Biochemist: A loop tryptophan stands out on our target, a CPXCG motif-containing cysteine-rich protein from the Bacteroidota/Chlorobiota group.

The target sequence is: MAPPTRYSFPNAPHAVNVREQSFTCPHCWETTAVLVDPSVREQTYIEDCGVCCRPLRVHIVAQGGRVVSFDVQPTQ

The starting nanobody is: EVQLVESGGGLVQPGRSLTLSCAASGFTVSTYPMGWYRQAPGKQRELVAAIWGGETTYADSVKGRFTISRDNAKNSIYLQMNSLRPEDTALYYCAALDVSEQKDYWGQGTQVTVSS

This is the structural model for those sequences.
Amino acid sequence: MAPPTRYSFPNAPHAVNVREQSFTCPHCWETTAVLVDPSVREQTYIEDCGVCCRPLRVHIVAQGGRVVSFDVQPTQ
Amino acid sequence: EVQLVESGGGLVQPGRSLTLSCAASGFTVSTYPMGWYRQAPGKQRELVAAIWGGETTYADSVKGRFTISRDNAKNSIYLQMNSLRPEDTALYYCAALDVSEQKDYWGQGTQVTVSS
């Protein structure tokens, strides 16, 4: 599925409503975003900043299909 | 209450050095991403240097001349400014970023003037 990327997660192809979570990247202080699956109650993963390409450890908590906590930490 | 207080600005001749200090209260400086911004008259505010965990970032115009550092015991960050140029003249701000609340904290600024 190349055209819309919101269906690009075949490992968990539930009724996914992927959404963008915008934030200020702590490395470069530019606005960037990550894609979030709010059907997963709690997740931690590594994502590169779309602007400076440096890694971020993303932690997300979702409740009732809504993101209730979003944080990033350094990978080191 | 989060507070950031800058100091160390002043009038210096080109080629000289200054050290800016930013004392933080209401949080531990290692907790938040922190940085220095500057704003010259008639220009937009720009990132000068940032520190987060073990990583640093510098604007291209200051690389090799400026160094950001953190002292956890004094709950402070610093900006060592060497080989100062007239174009470094600006109001310098300390900033902290709370990503989870999408919120920035700013100091009052300290003026740096580089002139003959």
């Amino acid at each position: 599925m190349a055209p819309p990327t919101r269906y690009s997660f075949p490992n968990a192809p539930h009724a996914v409503n992927v959404r963008e979570q915008s934030f200020t990247c702590p490395h470069c202080w530019e606005t960037t975003a990550v894609l979030v699956d709010p059907s997963v109650r709690e997740q931690t993963y590594i994502e590169d900043c779309g602007v400076c390409c440096r890694p971020l450890r993303v932690h997300i908590v979702a409740q009732g299909g809504r993101v209730v906590s979003f944080d990033v930490q350094p990978t080191q | 209450e989060v507070q950031l207080v800058e100091s160390g600005g002043g009038l210096v001749q080109p080629g000289r050095s200054l050290t800016l200090s930013c004392a933080a209260s209401g949080f531990t400086v290692s907790t938040y991403p922190m940085g220095w911004y500057r704003q010259a008259p008639g220009k937009q505010r720009e990132l000068v240097a940032a520190i987060w965990g073990g990583e640093t970032t510098y604007a291209d115009s200051v690389k090799g001349r400026f160094t950001i550092s953190r002292d956890n015991a004094k709950n402070s960050i610093y900006l060592q400014m060497n080989s100062l140029r007239p174009e470094d003249t600006a109001l310098y701000y300390c900033a902290a970023l709370d990503v989870s609340e999408q919120k920035d904290y700013w100091g009052q600024g300290t003026q740096v003037t580089v002139s003959s």

How do they meet?

Structural biologist: All structures and outcomes here are computed predictions, untested by experiment. That tryptophan, target Trp29, lies against binder Tyr37, Leu47, Ala95 and Leu97. Each trial alters the template, meaning the best nanobody so far.

Biochemist: Binder Asp104, in CDR3, has no steady target contact. Would Asp104Met tighten or loosen the grip?

Structural biologist: Tighten it greatly, the prediction says. Methionine packs against target Trp29, whose ring probably suits a nonpolar neighbour better than a carboxylate. This becomes the template.

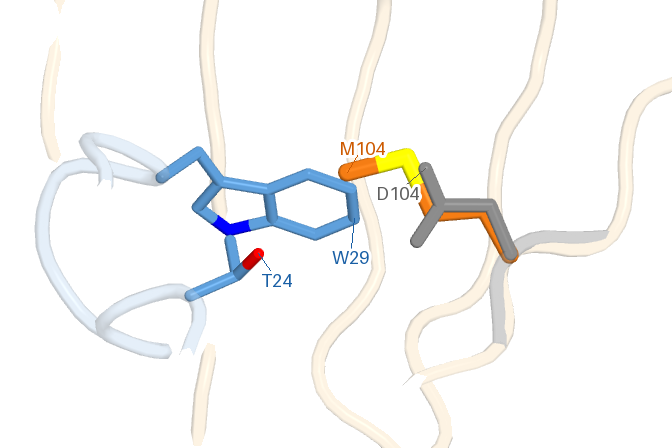
Asp104Met beside target Thr24 and Trp29, with the old side chain gray, the new one orange and target residues blue. The close-ups each come from a single predicted structure, whose polar contacts are dashed; the text goes by what most predictions agree on, which may be fewer bonds.

Biochemist: CDR3's Val99 touches target Phe23, Pro26, Phe70 and Val72. Would Val99Phe be preferred over the template?

Structural biologist: No, the template is predicted to bind far better. No reliable pose emerges. The patch is hydrophobic, but perhaps too cramped for a phenyl ring.

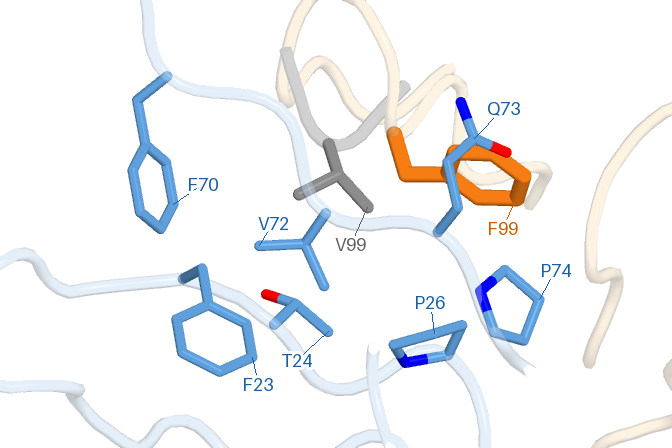
Val99Phe with target Phe23, Pro26, Phe70 and Val72.

Biochemist: CDR1's Gly35 grazes target Trp29. Does Gly35Met outperform the template?

Structural biologist: No, it underperforms badly in the modelling, with no dependable placement. Having no side chain, glycine may leave room for the target's tryptophan.

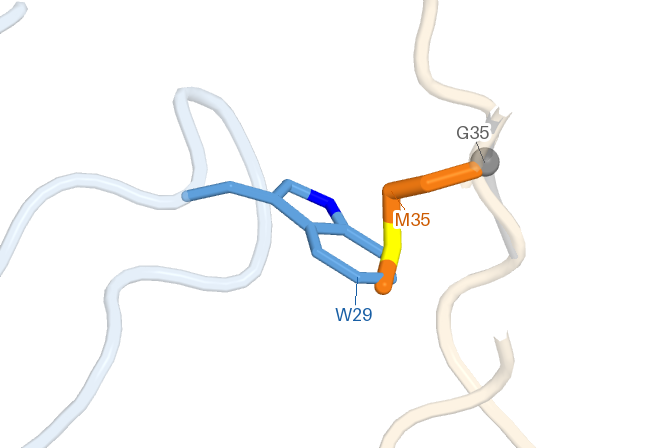
Gly35Met overlaid on the template's pose, with target Trp29.

Biochemist: The backbone of CDR2's Thr56 hydrogen-bonds to target Arg54. Does Thr56Asn impair binding?

Structural biologist: No, predicted binding is left intact, and the template stays. Asparagine only brushes that arginine, suggesting the original bond contributes little.

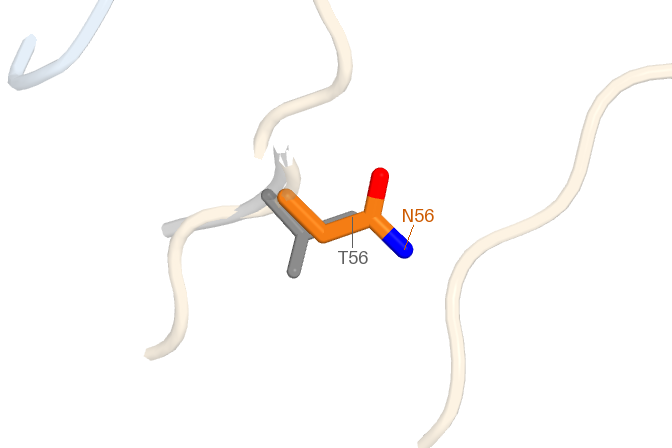
Thr56Asn, with no target residue near enough to draw.

Biochemist: CDR1's Thr31 lacks steady contacts, while CDR2's Trp52 touches target Pro26, His27, Leu56, Val72, Gln73 and Pro74. Which way does Thr31Ser with Trp52Val shift affinity?

Structural biologist: Sharply downward, by prediction, leaving the pose uncertain. I suspect the lost ring, though this trial cannot separate the substitutions.

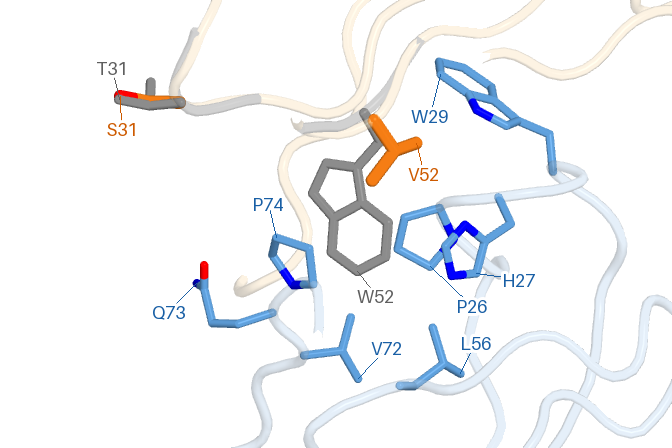
Thr31Ser and Trp52Val on the template's pose, with target Pro26, His27 and Pro74.

Biochemist: CDR1's Pro33 touches target Pro26 and Trp29, and binder Val99 occupies its hydrophobic patch. Is Pro33Tyr with Val99Thr better, worse or equivalent?

Structural biologist: A far worse predicted binder, without a convincing pose. Tyrosine's bulk or threonine's polarity could be responsible.

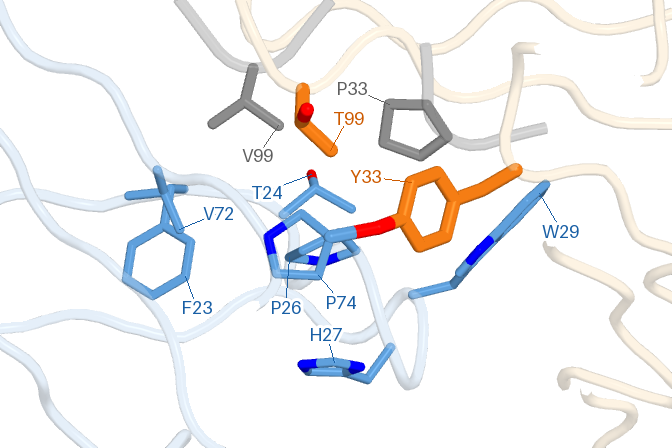
Pro33Tyr and Val99Thr with target Phe23, Pro26 and Trp29.

Biochemist: CDR3's Leu97 touches target Thr24, Pro26 and Trp29, sharing the latter two with binder Pro33. Would Pro33Val plus Leu97Tyr tighten or loosen the grip?

Structural biologist: Loosen it greatly, the model suggests, and placement becomes unreliable. Either substitution might crowd the target loop.

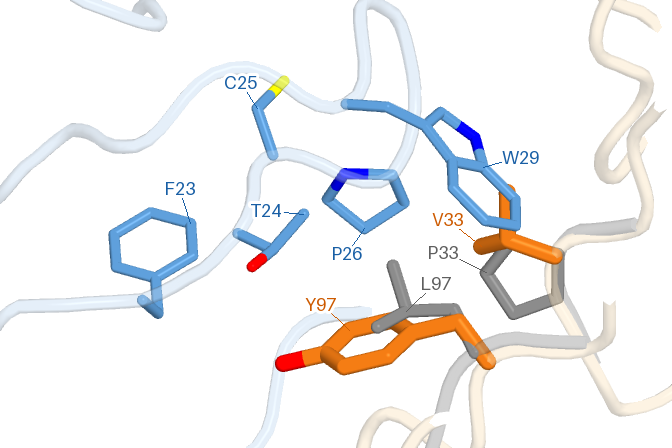
Pro33Val and Leu97Tyr on the template's pose, with target Thr24, Pro26 and Trp29.

Biochemist: Would Leu97Ser alone, changing that same contact, be preferred over the template?

Structural biologist: No, the template is expected to bind far better. The variant finds no clear pose. Small, polar serine probably cannot replace leucine's cover over the target's proline and tryptophan rings.

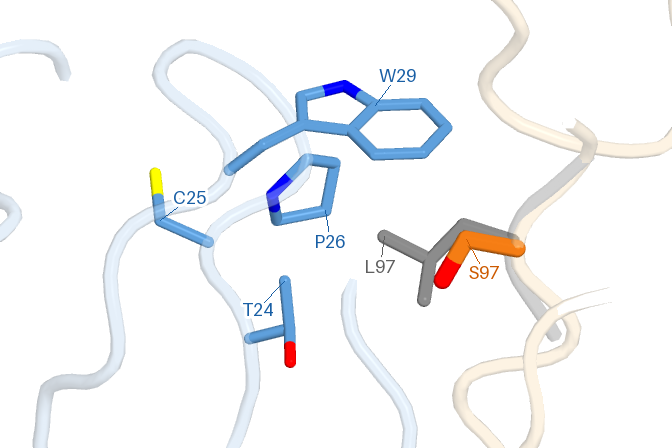
Leu97Ser on the template's pose, with target Thr24, Pro26 and Trp29.

Biochemist: CDR1's Met34 skims target Trp29, and CDR3's Ser100 hydrogen-bonds to target Asp71 and the Phe70 backbone. Does Met34Ile with Ser100Leu outperform the template?

Structural biologist: No, it is predicted to underperform. Isoleucine still skims the tryptophan, leucine rests on the aspartate without either hydrogen bond, and binder Val99 loses target Phe23. Leucine's bulk may displace CDR3, but neither substitution is isolated.

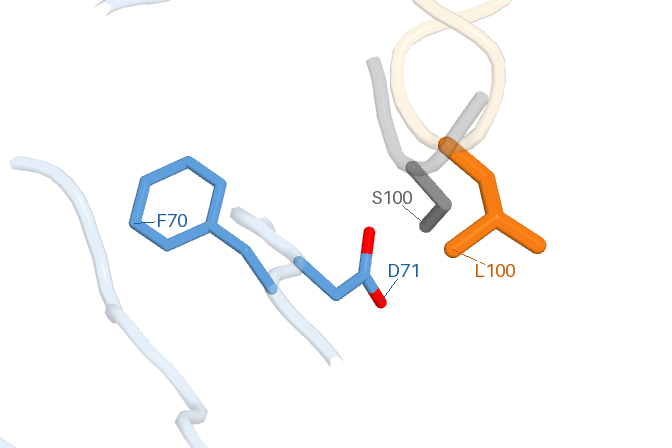
Ser100Leu with target Phe70 and Asp71.

Biochemist: Binder Trp52 reaches from target Pro26 to Pro74. Does Trp52Val alone impair binding?

Structural biologist: Yes, predicted binding is severely impaired. The pose is uncertain even with binder Thr31 untouched, probably because valine cannot span that surface.

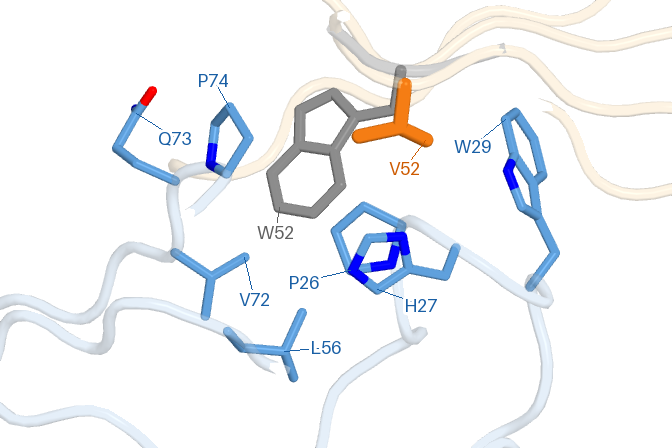
Trp52Val on the template's pose, with target Pro26, Leu56 and Pro74.

Biochemist: Gly35Lys with Trp52Leu changes both that broad contact and the glycine beside target Trp29. Which way does affinity move?

Structural biologist: Computed affinity drops steeply, with no trustworthy pose. Lysine may crowd the target's tryptophan, and leucine may cover too little, but their effects are entangled.

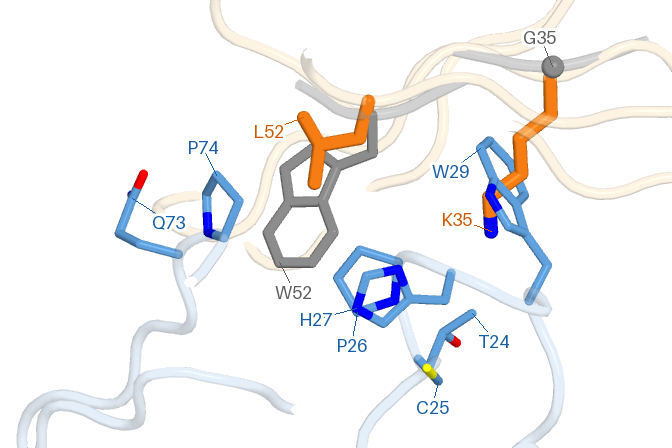
Gly35Lys and Trp52Leu on the template's pose, with target Pro26, His27 and Trp29.

Biochemist: Take Pro33Val alone, where proline meets target Pro26 and Trp29. Better, worse or equivalent?

Structural biologist: Far worse, as modelled, and without a settled placement. Valine branches close to the backbone, which may fit poorly against this loop.

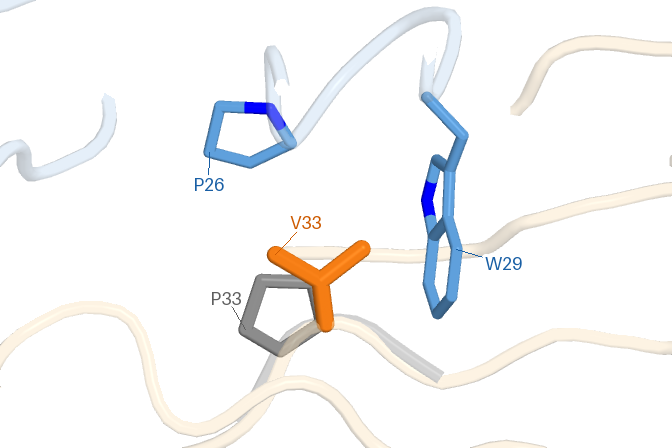
Pro33Val on the template's pose, with target Pro26 and Trp29.

Biochemist: Trp52Ala removes the ring lying against target Pro26, His27 and their neighbours. Does the grip tighten or loosen?

Structural biologist: The predicted grip loosens greatly. No firm pose results, presumably because a methyl group leaves that surface uncovered.

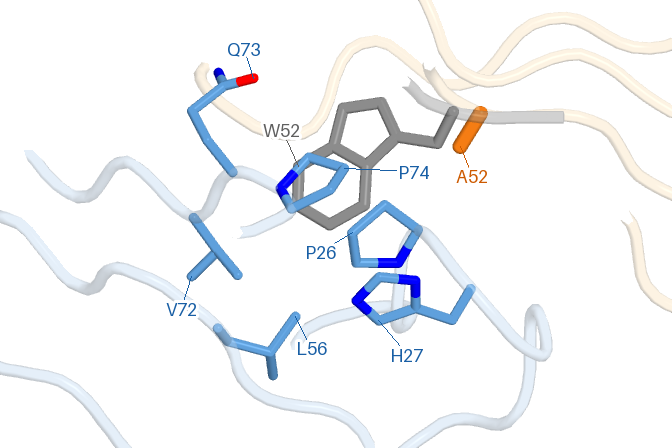
Trp52Ala with target Pro26, His27, Leu56 and Pro74.

Biochemist: Trp52Pro with Leu97Phe replaces two residues that touch target Pro26. Would this variant be preferred?

Structural biologist: No, the template's modelled binding is far better. The variant cannot be placed reliably. Proline sacrifices the broad ring and phenylalanine may fit poorly, so either could contribute.

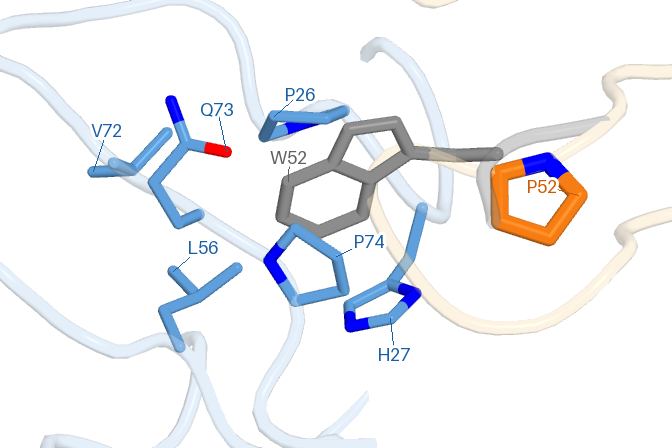
Trp52Pro on the template's pose, with target Pro26, His27 and Pro74.

Biochemist: CDR1's Tyr32 has no steady contact, while binder Pro33 meets target Pro26 and Trp29. Does Tyr32Leu with Pro33Ser outperform the template?

Structural biologist: Yes, it is predicted to outperform, and both substitutions join the template. Serine keeps both packing contacts and hydrogen-bonds to target Trp29 and the Pro26 backbone, while leucine makes no steady contact. Binder Ser100 loses its two hydrogen bonds and simply rests against target Asp71. The new bonds plausibly explain the gain, although neither substitution is tested alone.

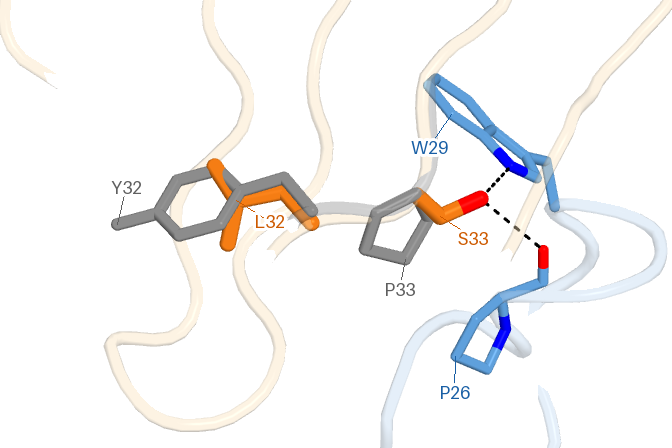
Tyr32Leu and Pro33Ser with target Pro26 and Trp29.

Biochemist: Binder Trp52 retains its broad contact, and CDR3's Gln102 has no steady partner. Does Trp52Ser with Gln102Asn impair binding?

Structural biologist: Yes, expected binding suffers heavily, and the pose is unresolved. Earlier trials point to the missing tryptophan, without clearing the other substitution.

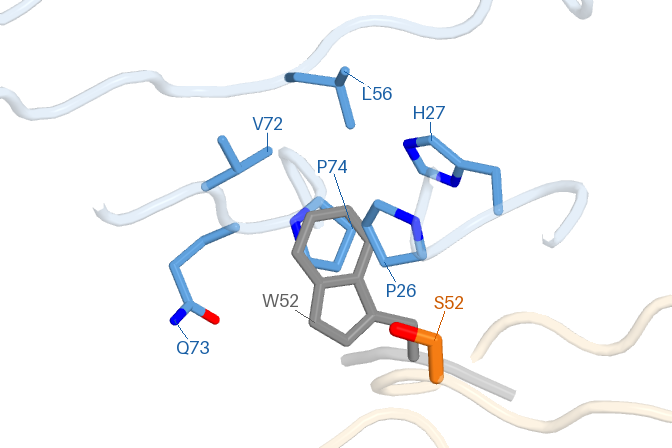
Trp52Ser with target Pro26, His27 and Val72.

Biochemist: On this template, which way does Trp52Val shift affinity, replacing the ring between target Pro26 and Pro74?

Structural biologist: Far downward again in the prediction, with no secure pose. The revised CDR1 apparently cannot compensate for the lost packing.

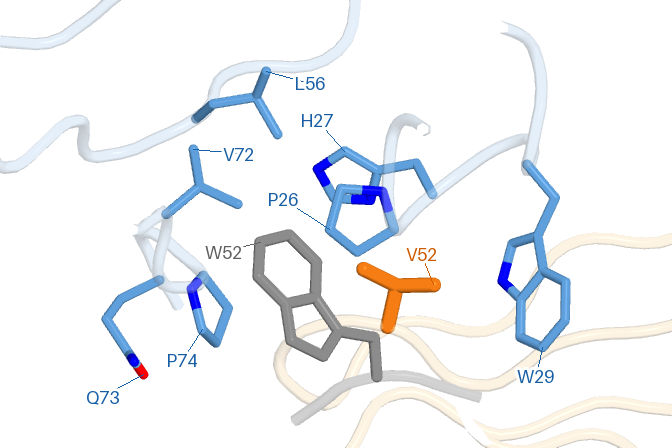
Trp52Val on the template's pose, with target Pro26, Trp29 and Pro74.

Biochemist: Trp52Ser with Met104Asp removes that ring and the methionine against target Trp29. Better, worse or equivalent?

Structural biologist: A far worse computed binder, lacking a credible pose. Both substitutions put polar groups where nonpolar packing seems favored, though their shares are unknown.

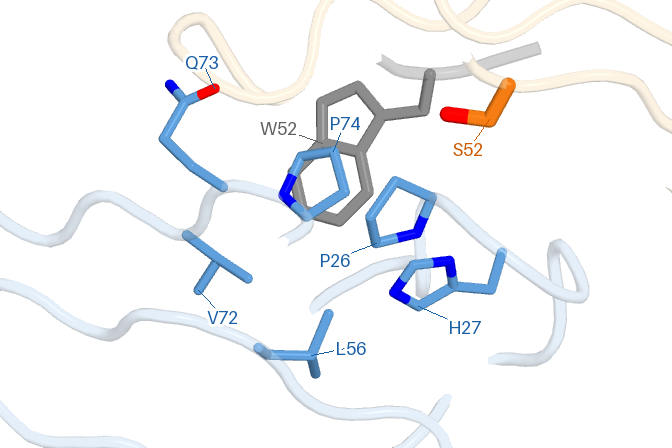
Trp52Ser with target Pro26, Leu56 and Pro74.

Biochemist: Binder Ser100 rests against target Asp71. Would Ser100Asp tighten or loosen the grip?

Structural biologist: Loosen it greatly, according to the model, which offers no reliable pose. Repulsion between neighbouring carboxylates is a likely reason.

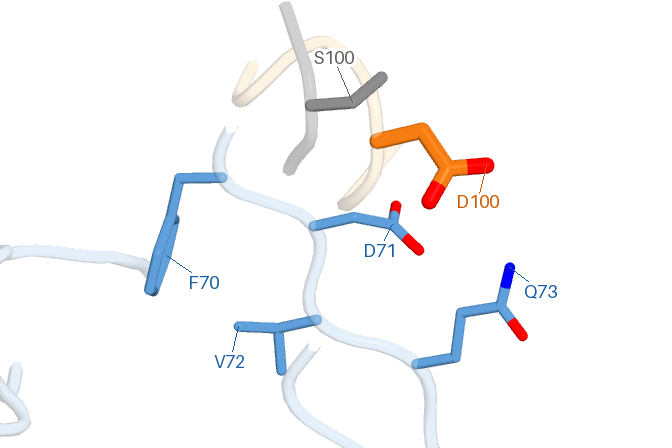
Ser100Asp with target Phe70, Asp71, Val72 and Gln73.

Biochemist: Which design comes out best overall?

Structural biologist: The one carrying Tyr32Leu, Pro33Ser and Asp104Met. It has a confidently modelled interface and is predicted to bind far better than the start.

Its sequence is: EVQLVESGGGLVQPGRSLTLSCAASGFTVSTLSMGWYRQAPGKQRELVAAIWGGETTYADSVKGRFTISRDNAKNSIYLQMNSLRPEDTALYYCAALDVSEQKMYWGQGTQVTVSS

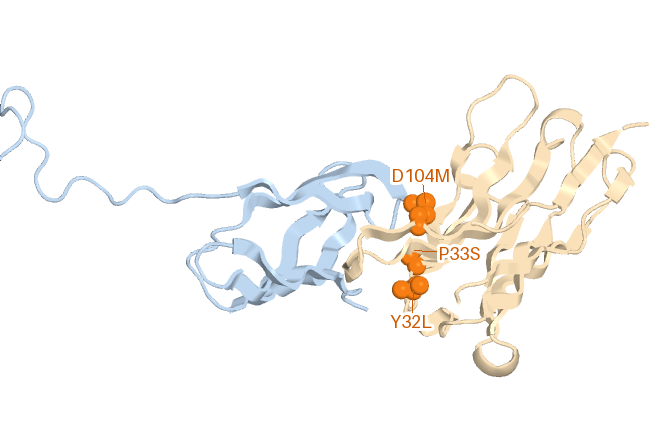
The final complex, target pale blue and binder pale orange, with side chains that differ from the start as orange spheres.

Biochemist: What does this target want from a binder?

Structural biologist: The predictions favor a largely nonpolar cradle for target Trp29, formed by binder Tyr37, Leu47, Ala50, Ala95, Leu97 and Met104, with Gly35 apparently leaving room. At binder position 33 they favor a compact residue, with hydrogen-bonding serine, accompanied by Leu32, faring best. They also favor the broad ring of binder Trp52 across target Pro26 and Pro74, and the small hydrophobic Val99 against target Phe23 and Phe70. Binder Glu55 and Thr57 supply a salt bridge and a hydrogen bond to target Arg54, though no trial probes them.

On the binder, the predictions argue against shrinking Trp52, adding bulk at 35 or 99, putting valine at 33 or serine at 97, and placing aspartate at 100 or 104.